# Designing a minibinder against a DC-UbP/UBTD2 N-terminal domain-containing protein

The target is a DC-UbP/UBTD2 N-terminal domain-containing protein from the CS clade.

Target sequence: MGCASSTPVEEGTTGSNPFDALPAKEKPTKQYARPKWKSQEPMTLSQLQKKREEFWDTQPHYGGDRNIWDALKAACEADQETAKLLIESAGIIVAAHDMTVCYDERGAKYELPKYVLSEPVNLAKDQ

Starting binder sequence: GRAARRIRRLFRRVVRLMVRALVRLAGRPGLRRAKRYFRQLVRVYLRFGSQPGQTEAERRRYLRQFRRLFRRFRRFVRREIRLAQ

Modelled complex:
């Protein structure tokens, strides 16, 4: 049962009967799920965006390839289809079903906190 | 430096244009070619500044290659969107 991986057939979550007639080779079998999470202290969208920008500005100083960090940021900020295309085009390996652990083709590790991947379920309103 | 700031700005434009293409060309044959351009642009972007000791001349060559590919990608996507109206 090596790394072949193939395929849990995604039946548990397939409520979305796909309406596409696309060729089988280009099926969207792995959509990078975004984690659901709750912040310990409620935060507004403005606070979340500031926290995200601080993360993206500082992480390349700790290692990894700046261009891979840029691709990951673009993927996190994009819809699922664009994110998948970006990740695949960049040769990024997603090590879990969510995007919290990624590797580049050289083996460098990129850890993404949940707050750059999705909004918390308890997002507060800016007033 | 300045070449790095320029190529990052262009990369953001590439991503935005690909998002638009995915929406506007859904189900159309032109989308496959748009994705191919996008993959090429991402690969060139990843080579900019990627090697230890890469010279400024090498970085400028990748920037020129990126800009040329971007113009072809933009022209193609704009034409396909126009034809899809």
């Amino acid at each position: 049962m090596g790394c072949a991986s193939s395929t849990p057939v995604e039946e548990g979550t397939t409520g979305s009967n796909p309406f596409d007639a696309l060729p089988a080779k280009e099926k969207p079998t792995k959509q990078y799920a975004r984690p659901k999470w709750k912040s310990q202290e409620p935060m507004t969208l403005s606070q979340l965006q500031k926290k995200r920008e601080e993360f993206w500005d500082t992480q390349p100083h700790y290692g990894g390839d700046r261009n891979i960090w840029d691709a990951l940021k673009a993927a996190c900020e994009a819809d699922q289809e664009t994110a998948k295309l970006l990740i695949e085009s960049a040769g990024i390996i997603v090590a879990a079903h969510d995007m919290t652990v990624c590797y580049d083709e050289r083996g460098a590790k990129y850890e993404l906190p949940k707050y750059v991947l999705s909004e918390p379920v308890n997002l507060a309103k800016d007033q | 430096g300045r070449a790095a700031r320029r190529i990052r700005r262009l990369f953001r434009r590439v991503v935005r244009l690909m998002v638009r293409a995915l929406v506007r060309l859904a189900g159309r044959p032109g989308l496959r070619r748009a994705k191919r351009y996008f993959r090429q642009l991402v690969r060139v972007y990843l080579r900019f500044g990627s090697q230890p000791g890469q010279t400024e001349a090498e970085r400028r060559r990748y920037l020129r290659q990126f800009r040329r590919l971007f113009r072809r990608f933009r022209r193609f996507v704009r034409r396909e969107i126009r034809l899809a109206q």

All structures and effects on binding described here come from computation, not from experiment.

## 1. Y45L

The replacement Y45L, in the binder's second helix, makes predicted affinity fall sharply. In the starting design, Y45 lies against target N67 and D70, with a backbone hydrogen bond to N67 and another hydrogen bond to D70. The leucine variant cannot be placed reliably on the target, so its contacts are unknown. Leucine has neither the ring nor the hydroxyl of tyrosine, and either loss could matter. The starting design is kept.

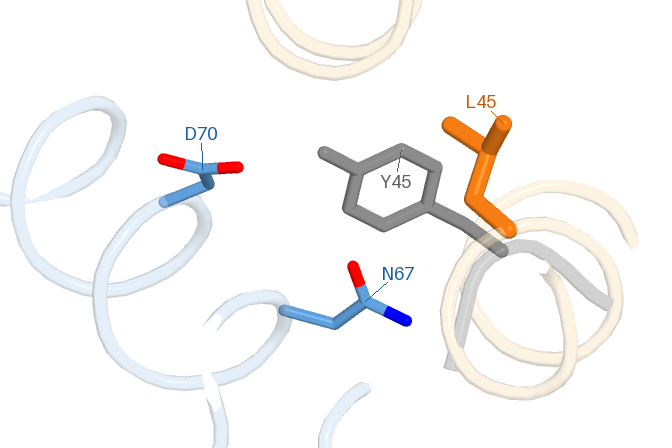
Y45L beside target N67 and D70, with the old side chain in gray, the new one in orange and target residues in blue. Only one of the repeated predictions is pictured each time, with dashes for its possible hydrogen bonds; only those that persist from model to model count as bonds in the text.

## 2. R43F

With R43F, also in helix 2, the variant comes out behind in the prediction. Binder R43 forms a salt bridge with target E105, which an uncharged phenylalanine cannot do. Losing that charge pair is a plausible cause, although the variant's position on the target is too uncertain to confirm it. Arginine stays.

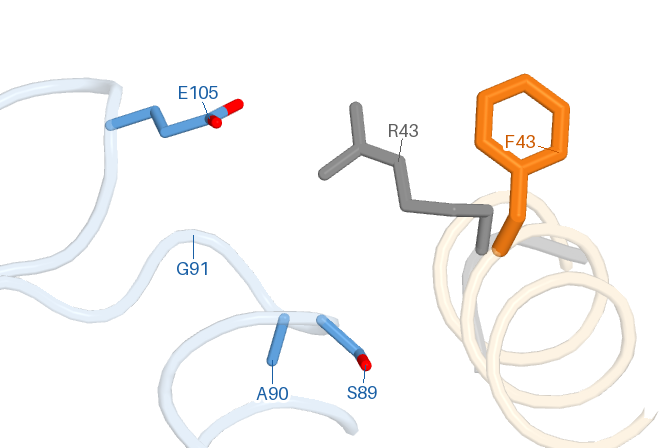
R43F with target S89, A90, G91 and E105.

## 3. M18W

In helix 1, M18W is predicted to destabilize the complex severely. The binder's flexible methionine rests against target L85, whereas the tryptophan variant yields no dependable bound arrangement. Both side chains are hydrophobic, so the difficulty may lie in fitting a large, rigid ring into this space. The replacement is dropped.

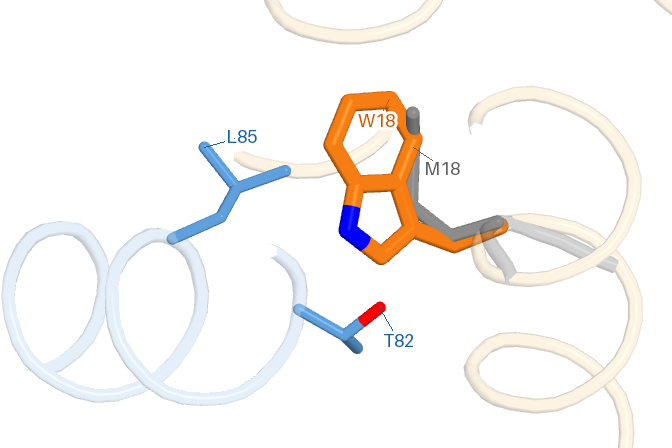
M18W near target T82 and L85, with the variant superimposed on the earlier design's pose.

## 4. S50F

S50F, at the end of helix 2, is predicted to be very harmful. Binder S50 makes a backbone hydrogen bond with target R106, and with phenylalanine there the model no longer settles on a binding mode. A backbone bond does not require serine as such, but a bulky ring might keep the chains from approaching closely enough to form it. Serine is retained.

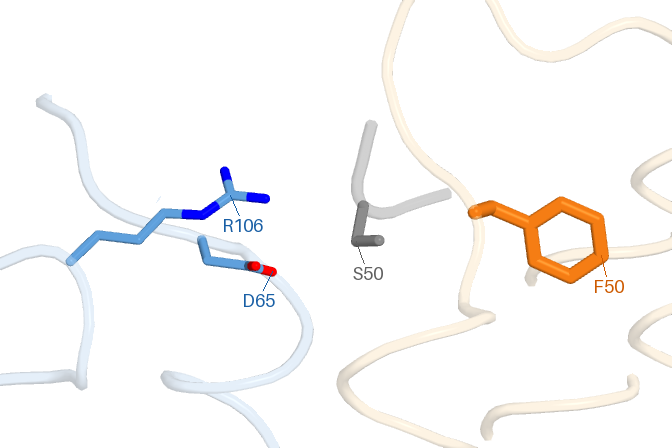
S50F overlaid on the earlier design's pose, with target D65 and R106.

## 5. M18E

The modelled interface deteriorates with M18E in helix 1. Glutamate still touches target L85, as methionine does, while target L86 loses its contact with binder V15 and gains one with binder V42. A carboxylate is probably a poor neighbor for leucine, which offers nothing in exchange for displaced water. Together with M18W, this suggests a preference for a nonpolar side chain of moderate size, and M18 remains.

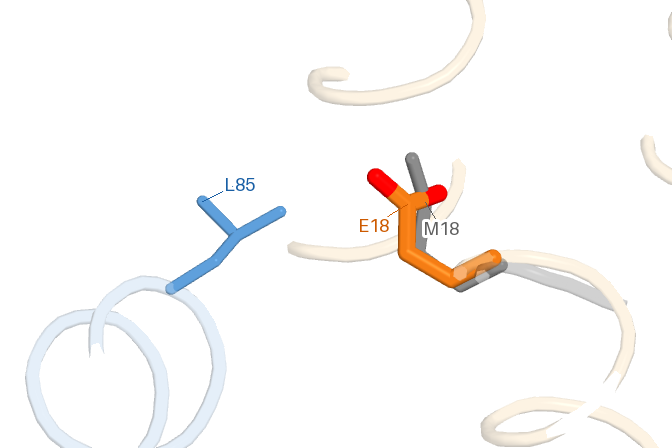
M18E next to target L85.

## 6. F38L

Predicted affinity falls when F38L is made in helix 2. The binder's phenylalanine covers two target leucines, L85 and L86. No trustworthy structure of the complex emerges for the variant, but the smaller leucine may be unable to span this hydrophobic patch as the broad ring does. The starting design is still the best design so far.

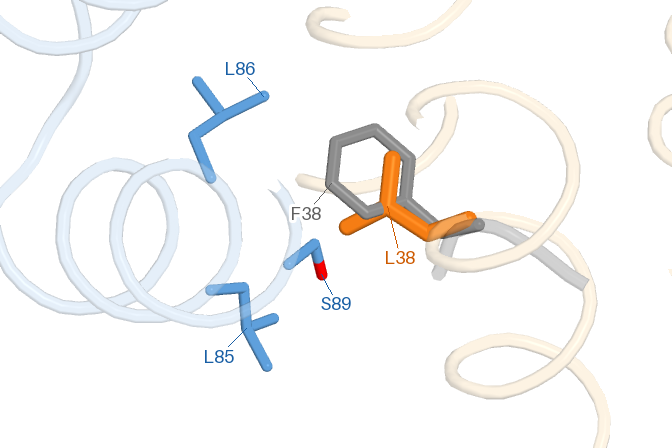
F38L with target L85, L86 and S89.

## 7. R39M

The helix 2 variant R39M comes out far behind in the prediction. Binder R39 lies along target L85 and S89, while the placement of the methionine variant is unresolved. Methionine might be expected to mimic the nonpolar stem of arginine, so these contacts do not readily explain such a large loss. The positive charge or greater reach may matter, and R39 is kept.

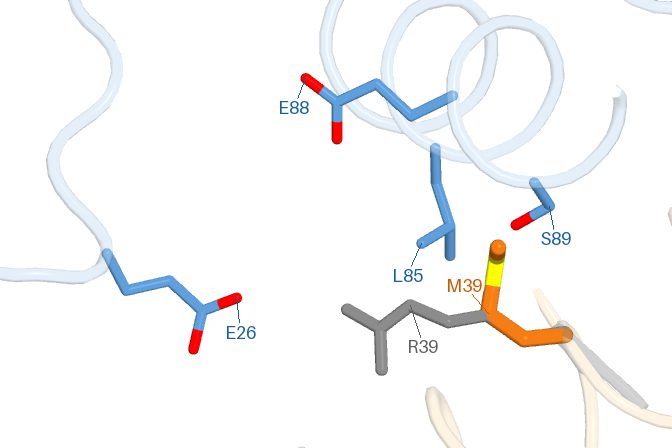
R39M laid onto the earlier design's pose, with target E26, L85, E88 and S89.

## 8. F48I

With F48I, late in helix 2, predicted affinity rises. Isoleucine keeps the backbone hydrogen bond that phenylalanine makes with target N67, and in helix 1, binder R8 gains a contact with target D70. Since the local interaction is unchanged, the benefit may be indirect, perhaps a small adjustment in how the helices sit. This variant becomes the best design so far.

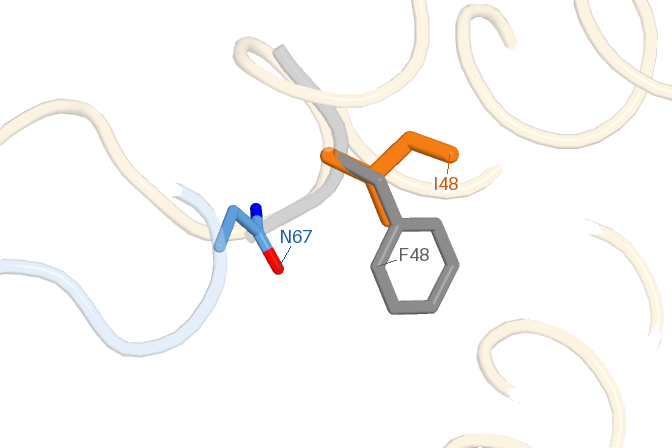
F48I beside target N67.

## 9. I48M

At the same position, I48M is predicted to destabilize the complex. The backbone hydrogen bond to target N67 disappears, and methionine only grazes that residue. Isoleucine branches close to the backbone, unlike methionine or phenylalanine, and that compact shape may suit this end of the helix. I48 is carried forward.

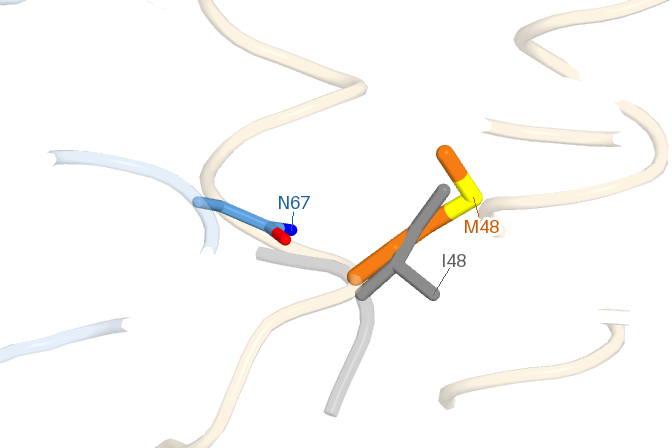
I48M beside target N67.

## 10. L46I

The modelled interface improves greatly with L46I in helix 2. Both isomers nestle against target N67, I68 and A90. Elsewhere, binder F11 gains a contact with target L86, and binder I48 loses its backbone hydrogen bond to target N67, so that bond is evidently dispensable here.

Moving the branch point changes the side chain's shape at essentially the same size and hydrophobicity. A closer fit is a reasonable inference, though the contacts alone do not account for the size of the gain. The best design so far now carries F48I/L46I.

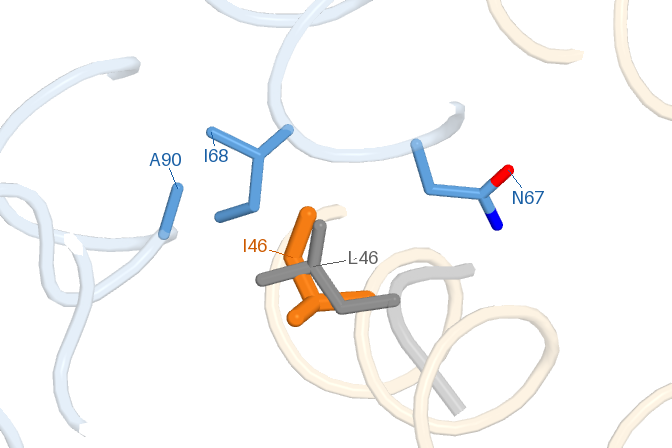
L46I among target N67, I68 and A90.

## 11. F38D

Predicted affinity falls steeply with F38D in helix 2. The ring that covers target L85 and L86 gives way to a short, charged side chain, and the model finds no convincing way to dock the variant. Read alongside the milder loss for F38L, this suggests that the patch needs both hydrophobicity and breadth: leucine offers the first, and aspartate neither. F38 stays.

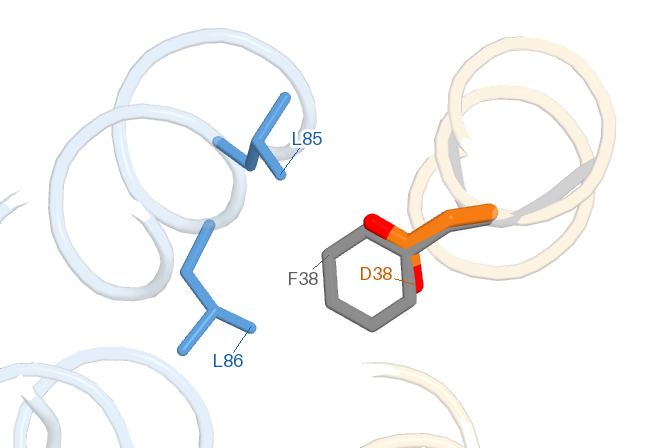
F38D superimposed on the earlier design's pose, with target L85 and L86.

## 12. Y45A

Y45A, in helix 2, is predicted to be strongly harmful. Alanine still touches target N67, but the hydrogen bonds to target N67 and D70 are gone, as is the packing against D70. The binder also shifts: its F11 leaves target D70, A71 and L86, while its L22 picks up L86. Tyrosine thus appears to help position both helices, and it is retained.

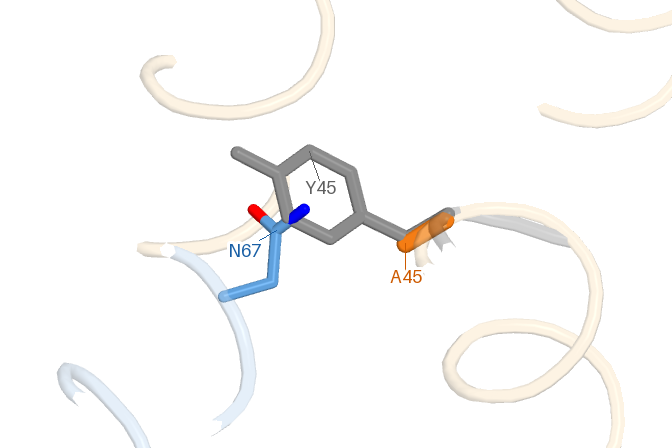
Y45A near target N67, with the old binder laid onto the new pose.

## 13. R8H

In helix 1, R8H leaves predicted affinity about the same. Binder R8 touches target D70 but sits near another positive charge, target R66. Histidine rests against R66 and hydrogen bonds to D70, while binder M18 loses its contact with target L85. Reduced repulsion and the new bond may be offset by that lost packing. The best design so far keeps R8.

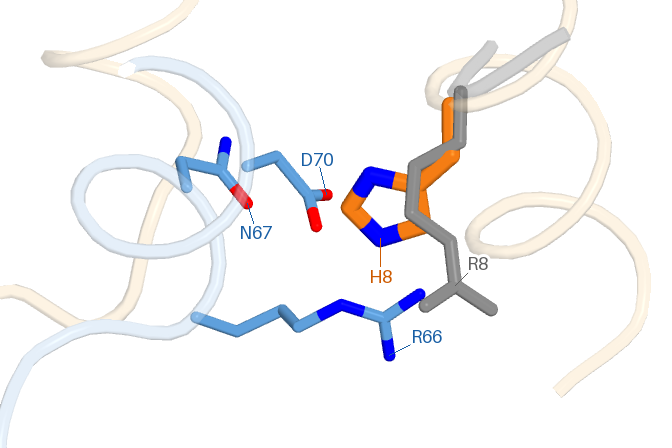
R8H with target R66, N67 and D70.

## 14. G49F

The modelled interface deteriorates badly with G49F, near the end of helix 2. Binder G49 makes only glancing contact with target D65 and N67, and the phenylalanine variant has no well-defined place on the target. Sparse contact at a glycine need not mean there is room to fill. A ring could collide with the target or disturb the local backbone, and glycine remains.

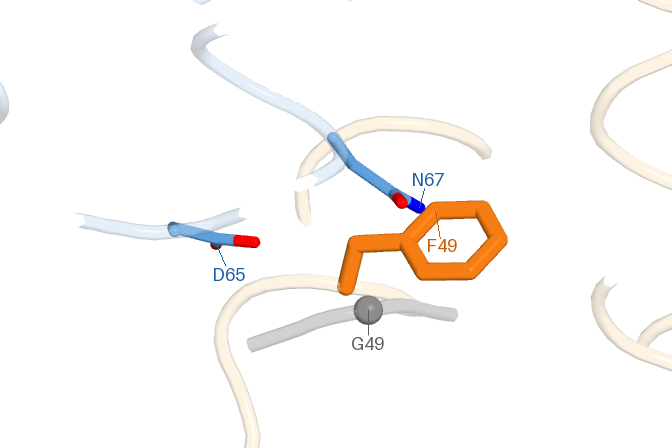
G49F overlaid on the earlier design's pose, with target D65 and N67.

## 15. Q51E

Q51E, in the loop after helix 2, is predicted to be harmless but brings no clear gain. Glutamine and glutamate both just brush target R106, and the added negative charge forms no salt bridge with it. Binder I48 regains its backbone hydrogen bond to target N67, without evident benefit. Position 51 seems peripheral, and the replacement is not adopted.

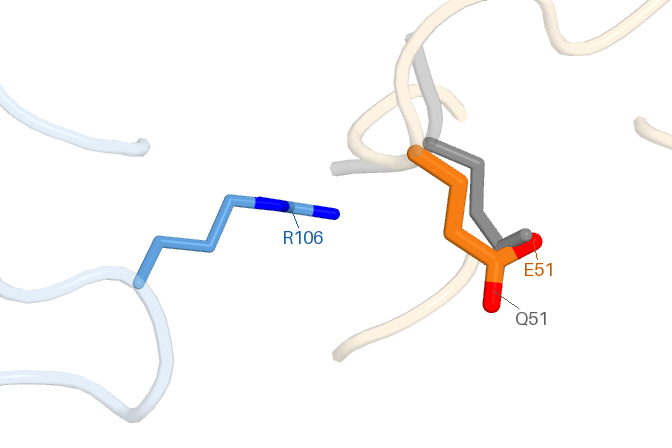
Q51E near target R106.

## 16. V19Q

In helix 1, V19Q is predicted to stabilize the complex. Valine contacts target T82, whereas the longer glutamine also reaches target loop residues A78 and D79 and hydrogen bonds to the backbone of D79. Elsewhere, target L86 trades its contact with binder F11 for one with binder V42, and binder K35 loses a salt bridge to target E81 and its contact with target L85.

An amide is well suited to pairing with exposed backbone, and this new attachment to the loop probably outweighs the losses. V19Q joins F48I/L46I in the best design so far.

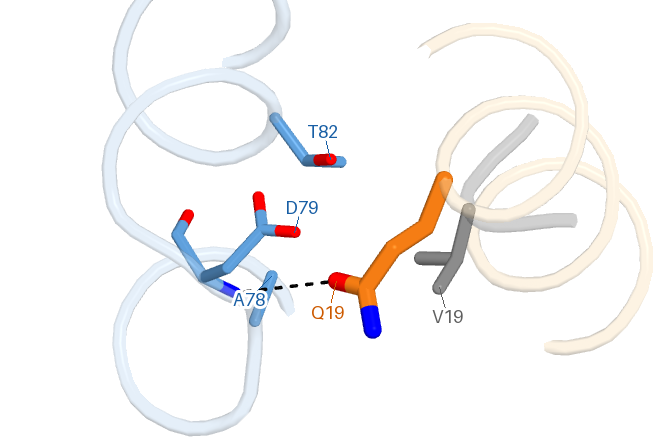
V19Q with target A78, D79 and T82.

## 17. Y45H

The helix 2 variant Y45H comes out behind in the prediction. Histidine preserves the packing and backbone hydrogen bond with target N67, but it neither touches nor hydrogen bonds to target D70. Leucine, alanine and histidine all fall short here, which suggests that the site favors a ring with a hydroxyl long enough to reach D70. Tyrosine is kept.

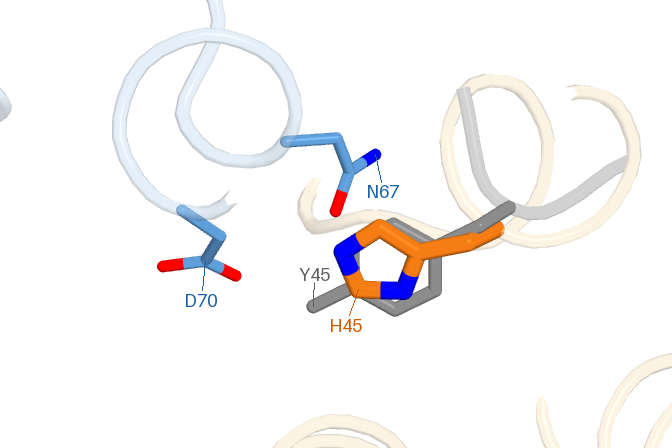
Y45H beside target N67 and D70.

## The final design and what the target favors

The best design overall carries V19Q/L46I/F48I. It comes out far ahead of the starting design in the prediction, and its interface is modelled with confidence.

Final binder sequence: GRAARRIRRLFRRVVRLMQRALVRLAGRPGLRRAKRYFRQLVRVYIRIGSQPGQTEAERRRYLRQFRRLFRRFRRFVRREIRLAQ

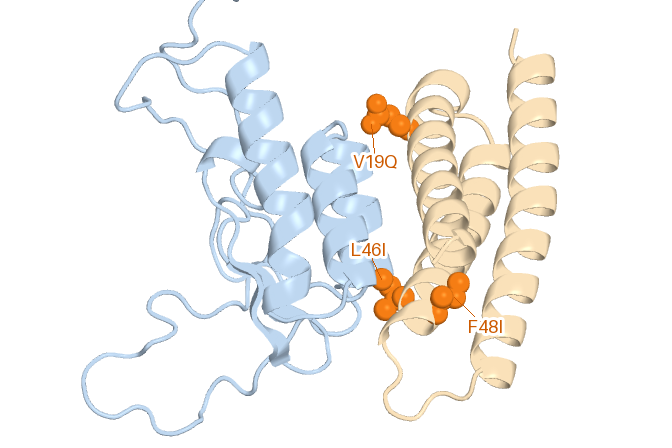
The whole final complex, with the target in pale blue, the binder in pale orange and the side chains of V19Q/L46I/F48I as orange spheres.

The predictions favor a largely hydrophobic face, built from two binder helices, over the target's helical surface. Binder V15, M18, F38 and V42 gather around target L85 and L86, flanked by binder F11 on target D70 and A71 and binder L22 on target E81 and T82. Among the residues tried, a broad aromatic ring does best at position 38 and a flexible nonpolar chain at 18. Isoleucine is preferred at 46, where it meets target N67, I68 and A90, and also at 48, where its effect may be indirect.

Around this core, the predictions favor polar side chains with the reach to meet specific partners: tyrosine at binder position 45 for target N67 and D70, and glutamine at 19 for the backbone of target D79. Arginine is worth keeping at binder positions 39 and 43, although the starting salt bridge of R43 is not among the final contacts. Positions 8 and 51 tolerate histidine and glutamate, respectively.

The changes to avoid, by the same predictions, are acidic residues facing the target's leucines at binder positions 18 and 38, smaller side chains at 38 and 45, and bulky rings at 18, 49 and 50.